# Side-chain changes in a nanobody directed at a halobacterial zinc finger protein

The target is the small CPxCG-related zinc finger protein from Halobacteria.

Target sequence: MVERTYRCSNCLDNTVSRGFDVSHLSVTCGDCGEFARFVNDDVFEQYRAFEEAPPDHLEWDRLDRAEKFMISDQVVREGRSIEDFEITEA

Starting nanobody, numbered sequentially along the chain: QLQLVETGGGLVKPGGSLRLSCVVSGFIVNDYSMAWVRQAPGKELEWVSTISVDKGTIYYEDSVRGRFTISTDNAKNTLYLQMSSLKPEDTAVYYCARVITVKPKGEPAENPWGQGTQVTVSS

All structures and outcomes described here are predictions from a structural model, plausible but unverified by measurement.

1. The starting nanobody, the first template, receives arginine in place of both Ile100 and Lys105 in CDR3. The Ile100 backbone hydrogen-bonds to target Thr88, while Lys105 lies along target Glu83 to Glu86. With these changes, the complex is predicted to form far less readily. No reliable binding arrangement emerges, and neither change can be blamed individually.

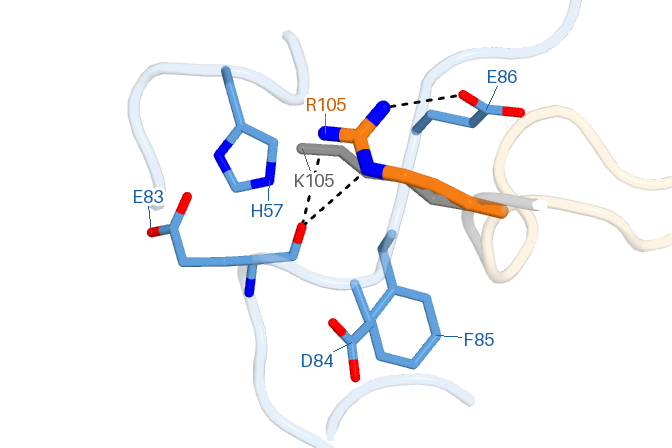
Arginine in place of Lys105 beside target Glu83 to Glu86, with the old side chain gray, the new one orange and target residues blue. These views use one predicted model apiece and draw its polar contacts as dashes; the text goes by what most predictions agree on, which may be fewer bonds.

2. Tyrosine is tried in place of Val99, which only grazes target Asp64 and Glu67. Modelled binding weakens sharply, and the template stands. The valine's sparse contacts do not explain the loss.

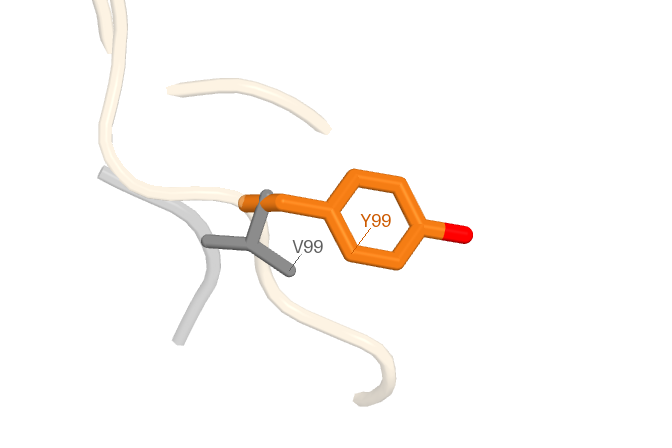
Tyrosine in place of Val99, with the variant laid onto the earlier design's pose.

3. CDR1 receives lysine in place of Tyr32, which rests against target Ala66 and Glu67. This change is predicted to strongly disfavor binding and is dropped. No dependable pose remains, suggesting that a positive charge near target Glu67 cannot substitute for the ring's packing.

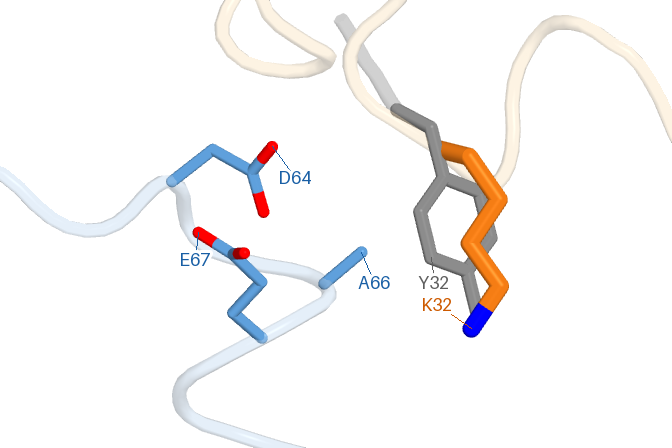
Lysine in place of Tyr32, with target Asp64, Ala66 and Glu67.

4. This round puts threonine in place of Ser33, tyrosine in place of Val99, glutamate in place of Thr101 and arginine in place of Lys105. On the target, Ser33 hydrogen-bonds to Asp64, Val99 grazes Asp64 and Glu67, Thr101 contacts Leu63, Glu67 and Thr88, and Lys105 follows Glu83 to Glu86. Predicted affinity rises above the template's, and the variant becomes the template. Tyr99 now lies against target Glu89 and pairs backbones with Ala90, while Arg105 gains a salt bridge to target Glu86. Thr33 keeps the serine's bonds, and Glu101 retains only the backbone bond to target Thr88. Longer pairing with the target's terminal strand may explain the gain, although tyrosine alone was harmful.

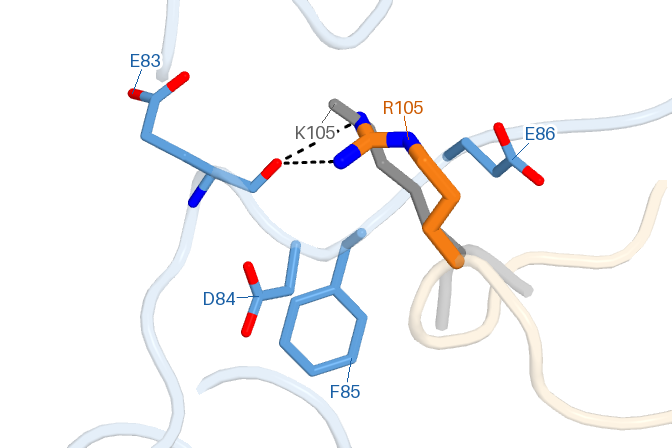
Arginine in place of Lys105, with target Glu83 to Glu86.

5. Serine returns in place of Thr33, a hydrogen-bonding partner of target Asp64, with leucine in place of Pro104, which sits against target Arg80 and Phe85. The computed verdict is detrimental, so neither is kept. Serine preserves the bonds and leucine additionally reaches target Asp84, but binder Glu107 loses its salt bridge to target Arg80. The longer side chain may disturb that corner of the loop.

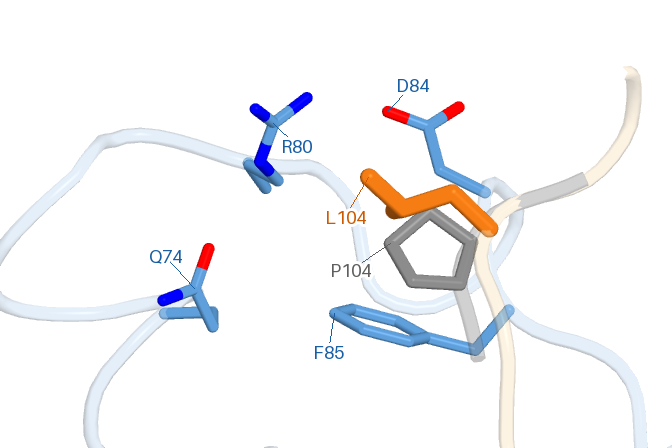
Leucine in place of Pro104, with target Arg80, Asp84 and Phe85.

6. The binder takes leucine in place of Ser52, tyrosine in place of Val102, arginine in place of Lys103 and methionine in place of Pro104. On the target, Ser52 skims Asp64, Val102 nestles among Leu63, Glu67, Ile71, Phe85 and Ile87, Lys103 bonds with Glu86, and Pro104 meets Arg80 and Phe85. The complex is expected to form far less readily, and the template stays. Crowding at position 102 is plausible, but there is no trustworthy pose to inspect.

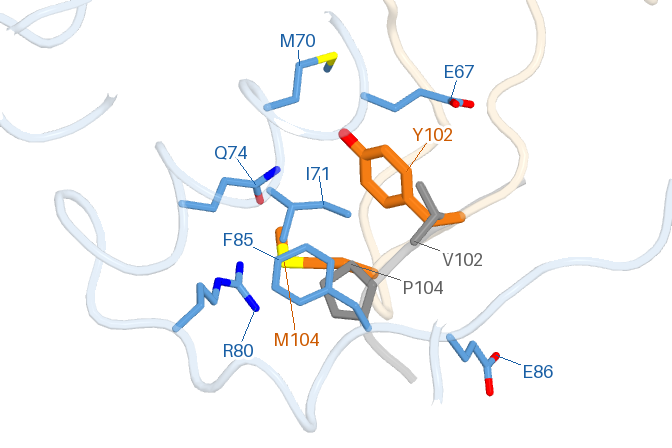
Tyrosine in place of Val102 and methionine in place of Pro104, with target Glu67, Ile71, Arg80 and Phe85.

7. Isoleucine goes in place of Tyr32, which touches target Glu67, and phenylalanine in place of Tyr99, which contacts target Glu89 and Ala90. Predicted binding weakens greatly, and both are discarded. The binder finds no settled position, perhaps for want of the ring at 32, the hydroxyl at 99, or both.

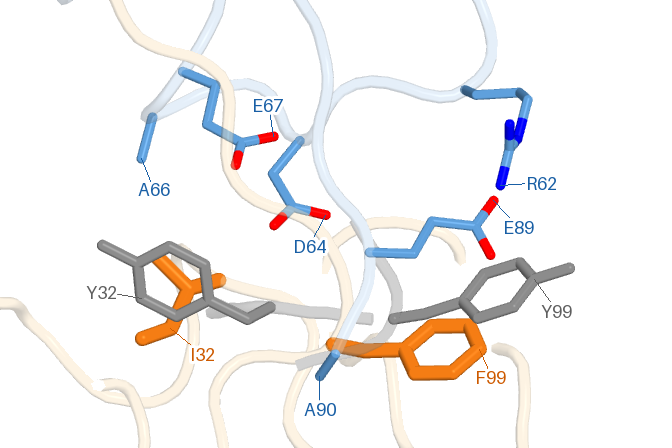
Phenylalanine in place of Tyr99 and isoleucine in place of Tyr32, with target Glu67, Glu89 and Ala90.

8. This round places threonine in place of both Asp31 and Asp54, glycine in place of Ser52 and lysine in place of Glu101. The first three lie near target Asp64, while Glu101 pairs backbones with target Thr88. Together they strongly disfavor modelled binding and are rejected. Removing negative charge near an acidic target residue might seem helpful, and without a credible pose the loss is unexplained.

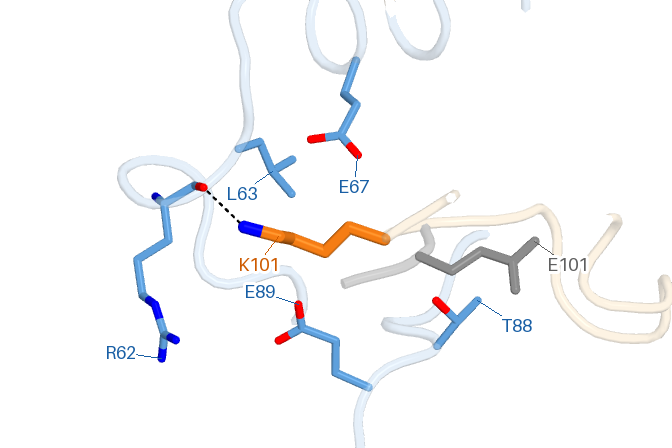
Lysine in place of Glu101, with target Arg62, Glu67 and Thr88.

9. Tyrosine is tried alone in place of Val102, which sits among target Leu63, Glu67, Ile71, Phe85 and Ile87. Predicted affinity sinks far below that of the template, which is retained. The largely hydrophobic space between the target's helix and strand probably cannot hold a ring, and this could suffice to explain round 6.

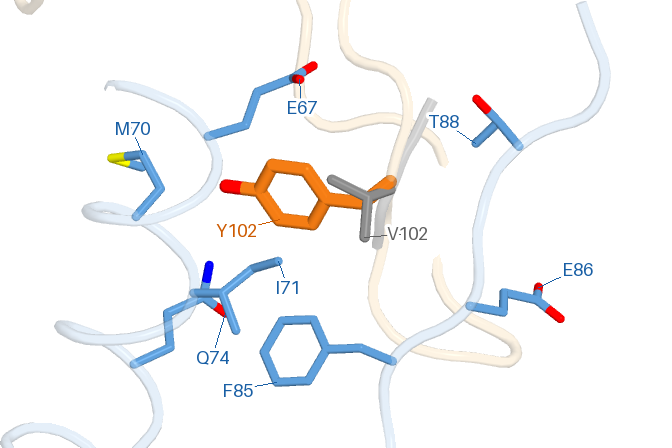
Tyrosine in place of Val102, with target Glu67, Met70, Ile71 and Phe85.

10. The changes are lysine in place of Tyr32, glycine in place of Ser52, tyrosine in place of Arg98 and aspartate in place of Glu107. On the target, Tyr32 touches Glu67, Ser52 and Arg98 brush Asp64 and Ala90 respectively, and Glu107 forms a salt bridge with Arg80. The predicted effect is severely detrimental, and none is kept. No reliable pose results; judging from round 3, losing Tyr32 may be enough.

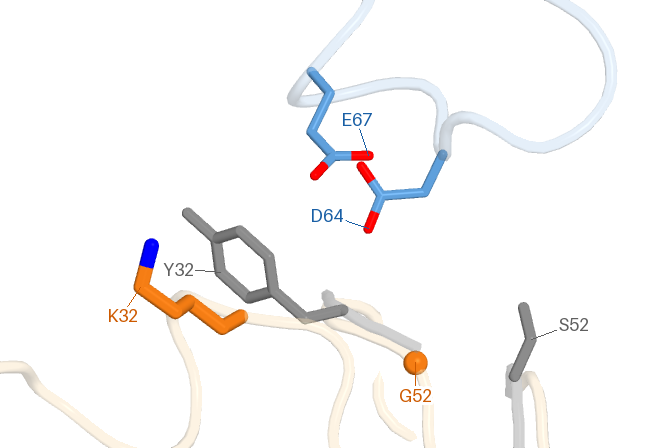
Lysine in place of Tyr32 and glycine in place of Ser52, with target Asp64 and Glu67.

11. Threonine returns in place of Glu101, whose contact is a backbone bond to target Thr88. If the binder undergoes this reversion, its complex is predicted to form far less readily, so glutamate stays. That bond does not explain a side-chain preference. As in round 2, however, Tyr99 with Thr101 yields no convincing pose, suggesting that the tyrosine depends on Glu101.

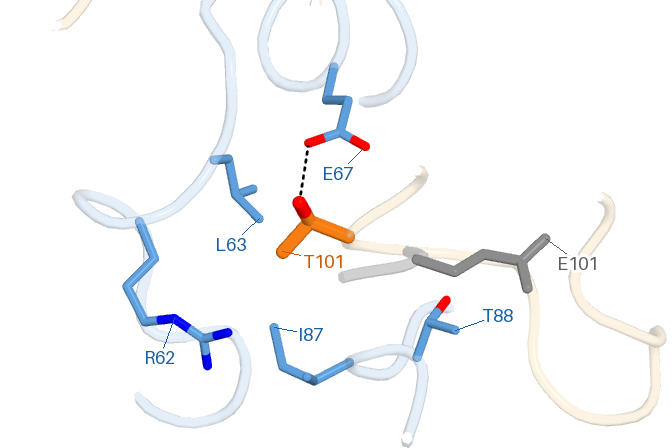
Threonine in place of Glu101, with target Arg62, Leu63 and Thr88.

12. Arginine goes in place of Ile100, which now rests against target Arg62, Leu63 and Ile87. With this change, modelled binding improves, and the variant becomes the template. Arg100 still lies against target Leu63 and Ile87, hydrogen-bonds to the Arg62 backbone, and forms salt bridges with Asp64 and Glu67. Its aliphatic stem probably replaces isoleucine's packing while its charged tip satisfies the acids. The same change was part of the loss in round 1, so its value appears to depend on neighboring residues.

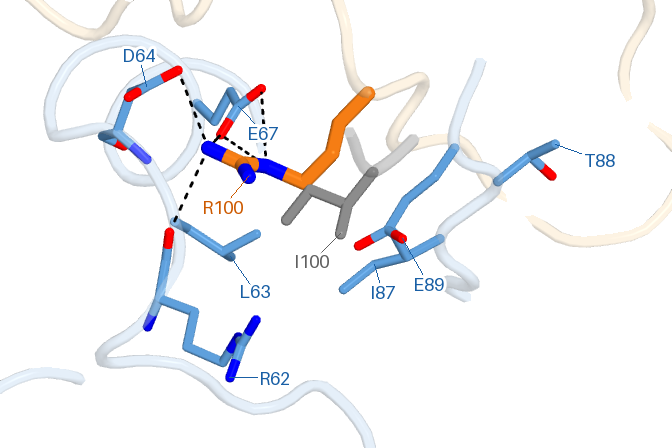
Arginine in place of Ile100, with target Arg62, Leu63, Asp64, Glu67 and Ile87.

13. The binder receives glutamate in place of Asp54, which lies near the like-charged target Asp64, and valine in place of Pro104, which contacts target Arg80 and Phe85. The pair is predicted to favor binding and enters the template. Glu54, still near target Asp64, hydrogen-bonds to the target's Arg65 backbone. Val104 keeps the proline's contacts, and binder Arg105 gains a salt bridge to target Asp84. Either longer reach at 54 or a freer backbone at 104 could be responsible.

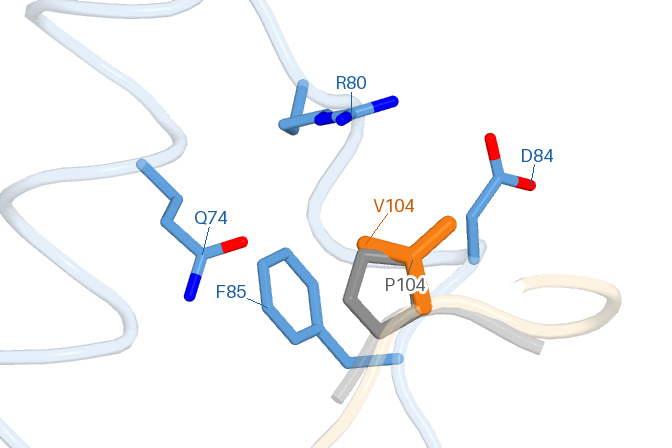
Valine in place of Pro104, with target Arg80, Asp84 and Phe85.

14. Valine is tried in place of Tyr32, which covers target Ala66 and Glu67, with lysine in place of Tyr99, which engages target Glu89 and Ala90. Computed affinity falls far below the template's, and both tyrosines stay. Val32 merely grazes target Asp64, and Lys99 keeps only the backbone bond to target Ala90. Lost aromatic packing is the likely cause.

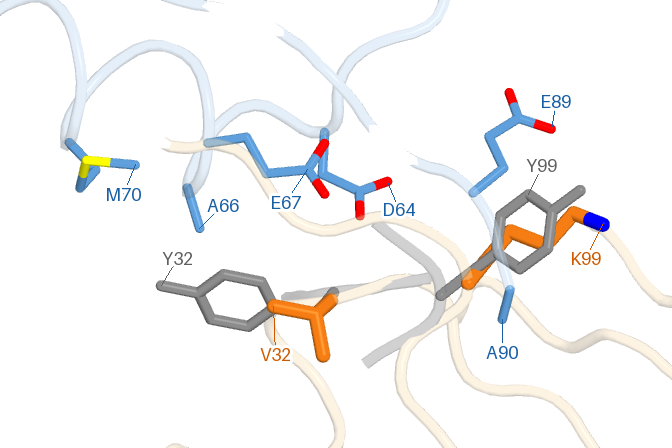
Lysine in place of Tyr99 and valine in place of Tyr32, with target Ala66, Glu67, Glu89 and Ala90.

15. Aspartate returns in place of Glu54, which bonds to the target's Arg65 backbone, with arginine in place of Tyr99, the partner of target Glu89 and Ala90. The modelled verdict is unfavorable, leaving the template unchanged. Arg99 forms a salt bridge with target Glu89, but the bond to target Arg65 and the bridge from binder Arg105 to target Asp84 disappear. The new charge pair apparently does not compensate.

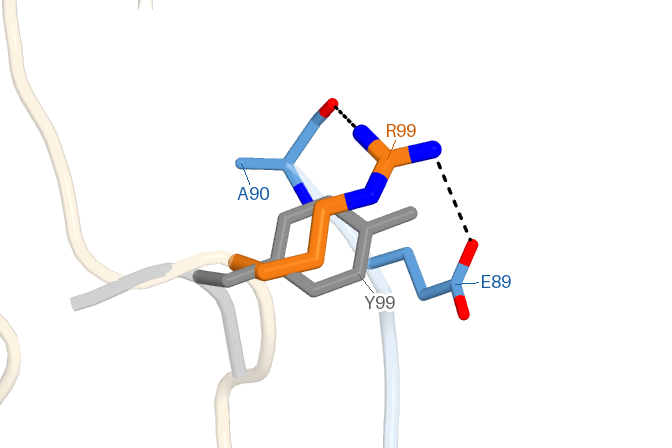
Arginine in place of Tyr99, with target Glu89 and Ala90.

16. This round has serine in place of Asp31, phenylalanine in place of Tyr99, lysine in place of Arg100 and isoleucine in place of Val102. On the target, Asp31 skims Asp64 and Ala66, Tyr99 hydrogen-bonds to Glu89, Arg100 bridges Asp64 and Glu67, and Val102 touches Glu67, Ile71 and Ile87. The complex is expected to form less readily, and the template stands. Phe99 loses the hydrogen bond to target Glu89, and Ile102 exchanges target Ile87 for Met70. Lys100 bridges to target Glu89 instead and approaches the positively charged target Arg62. These conservative changes probably sacrifice well-matched polar contacts.

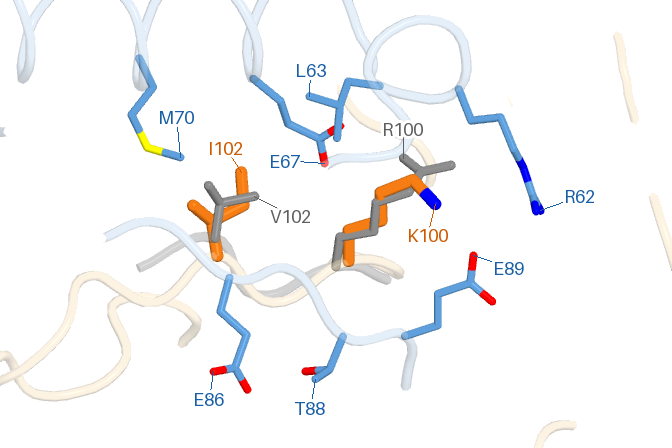
Lysine in place of Arg100 and isoleucine in place of Val102, with target Arg62, Glu67, Met70 and Glu89.

17. Proline goes in place of both Arg100 and Arg105, isoleucine in place of Val104 and arginine in place of Glu107. On the target, Arg100 bridges Asp64 and Glu67, Arg105 bridges Asp84, Val104 touches Arg80 and Phe85, and Glu107 bridges Arg80. Predicted binding weakens drastically, and the set is dropped. No dependable pose survives, plausibly because the salt bridges are removed and proline cannot donate a backbone hydrogen bond.

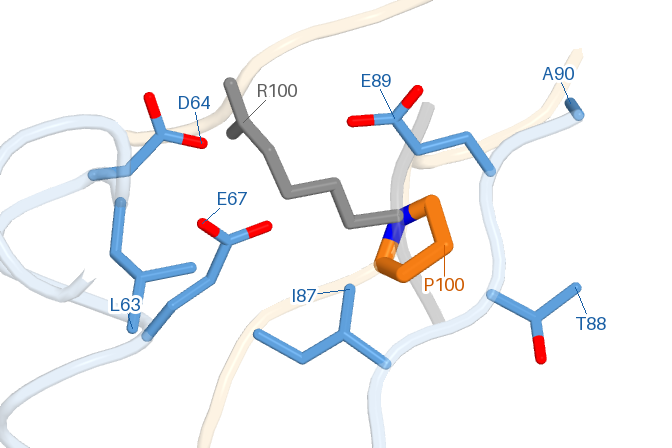
Proline in place of Arg100, laid onto the earlier design's pose, with target Asp64, Glu67 and Ile87.

18. The binder takes isoleucine in place of Tyr99, which contacts target Glu89 and Ala90, and threonine in place of Glu101, which pairs with target Thr88. These changes strongly disfavor computed binding and are not kept. Thr101 regains contacts with target Leu63 and Glu67, but Ile99 leaves the strand's end and only brushes target Asp64 and Glu67. The loop seems to revert toward its starting arrangement.

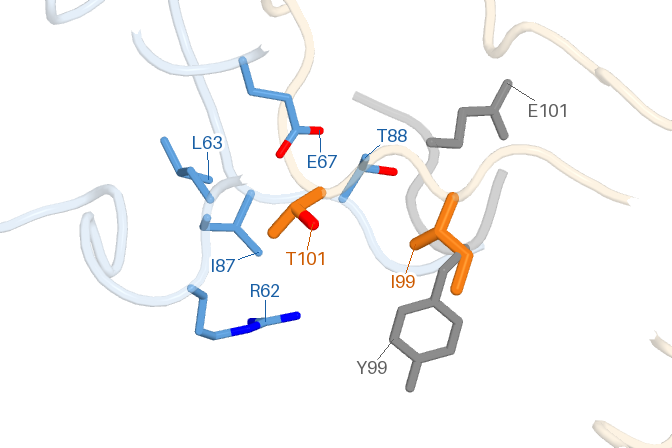
Threonine in place of Glu101 and isoleucine in place of Tyr99 near target Leu63, Glu67 and Thr88, with the old binder laid onto the new pose.

19. Proline is tried in place of both Arg100, which bridges target Asp64 and Glu67, and Val104, which touches target Arg80 and Phe85. Predicted affinity sinks far below that of the template, which is retained. No reliable pose emerges. Since earlier templates tolerate Pro104, proline at 100 is the likelier cause.

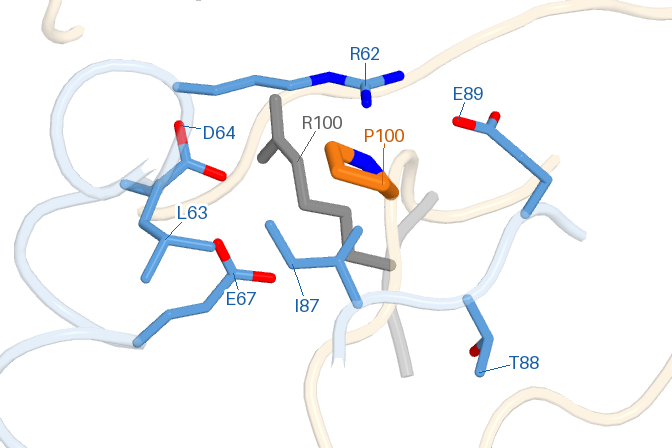
Proline in place of Arg100, with target Leu63, Asp64, Glu67 and Ile87.

The best design overall is that of round 13, which has a confidently modelled interface and is predicted to bind far better than the starting nanobody. It carries forward Thr33, Glu54, Tyr99, Arg100, Glu101, Val104 and Arg105.

Final sequence: QLQLVETGGGLVKPGGSLRLSCVVSGFIVNDYTMAWVRQAPGKELEWVSTISVEKGTIYYEDSVRGRFTISTDNAKNTLYLQMSSLKPEDTAVYYCARYREVKVRGEPAENPWGQGTQVTVSS

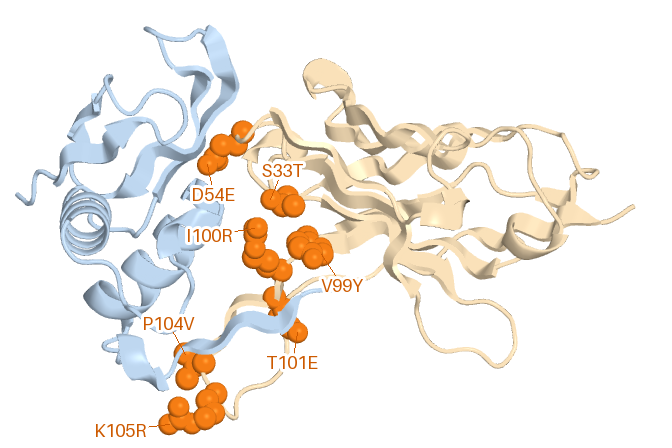
The whole final complex, with the target pale blue, the binder pale orange and side chains that differ from the start as orange spheres.

The predictions favor a binder whose CDR3 runs along the target's terminal strand, with binder positions 99, 101, 103 and 105 pairing backbones with target Ala90, Thr88, Glu86 and Asp84. They favor tyrosine at 99 together with glutamate at 101 and, in that setting, arginine at 100 to reach target Asp64 and Glu67. Compact hydrophobic side chains suit 102 and 104. Positive residues at 103 and 105 complement target Glu86 and Asp84, and glutamate at 107 complements target Arg80. Outside CDR3, the favored design has tyrosine at 32 against the target helix, a small hydroxyl-bearing residue at 33 for target Asp64, and glutamate at 54 for the target's Arg65 backbone.

The predictions argue most directly against lysine at 32, tyrosine at 102, and Tyr99 combined with Thr101. Proline at 100 and replacements for Tyr99 also appear unfavorable, although that evidence comes only from combined changes.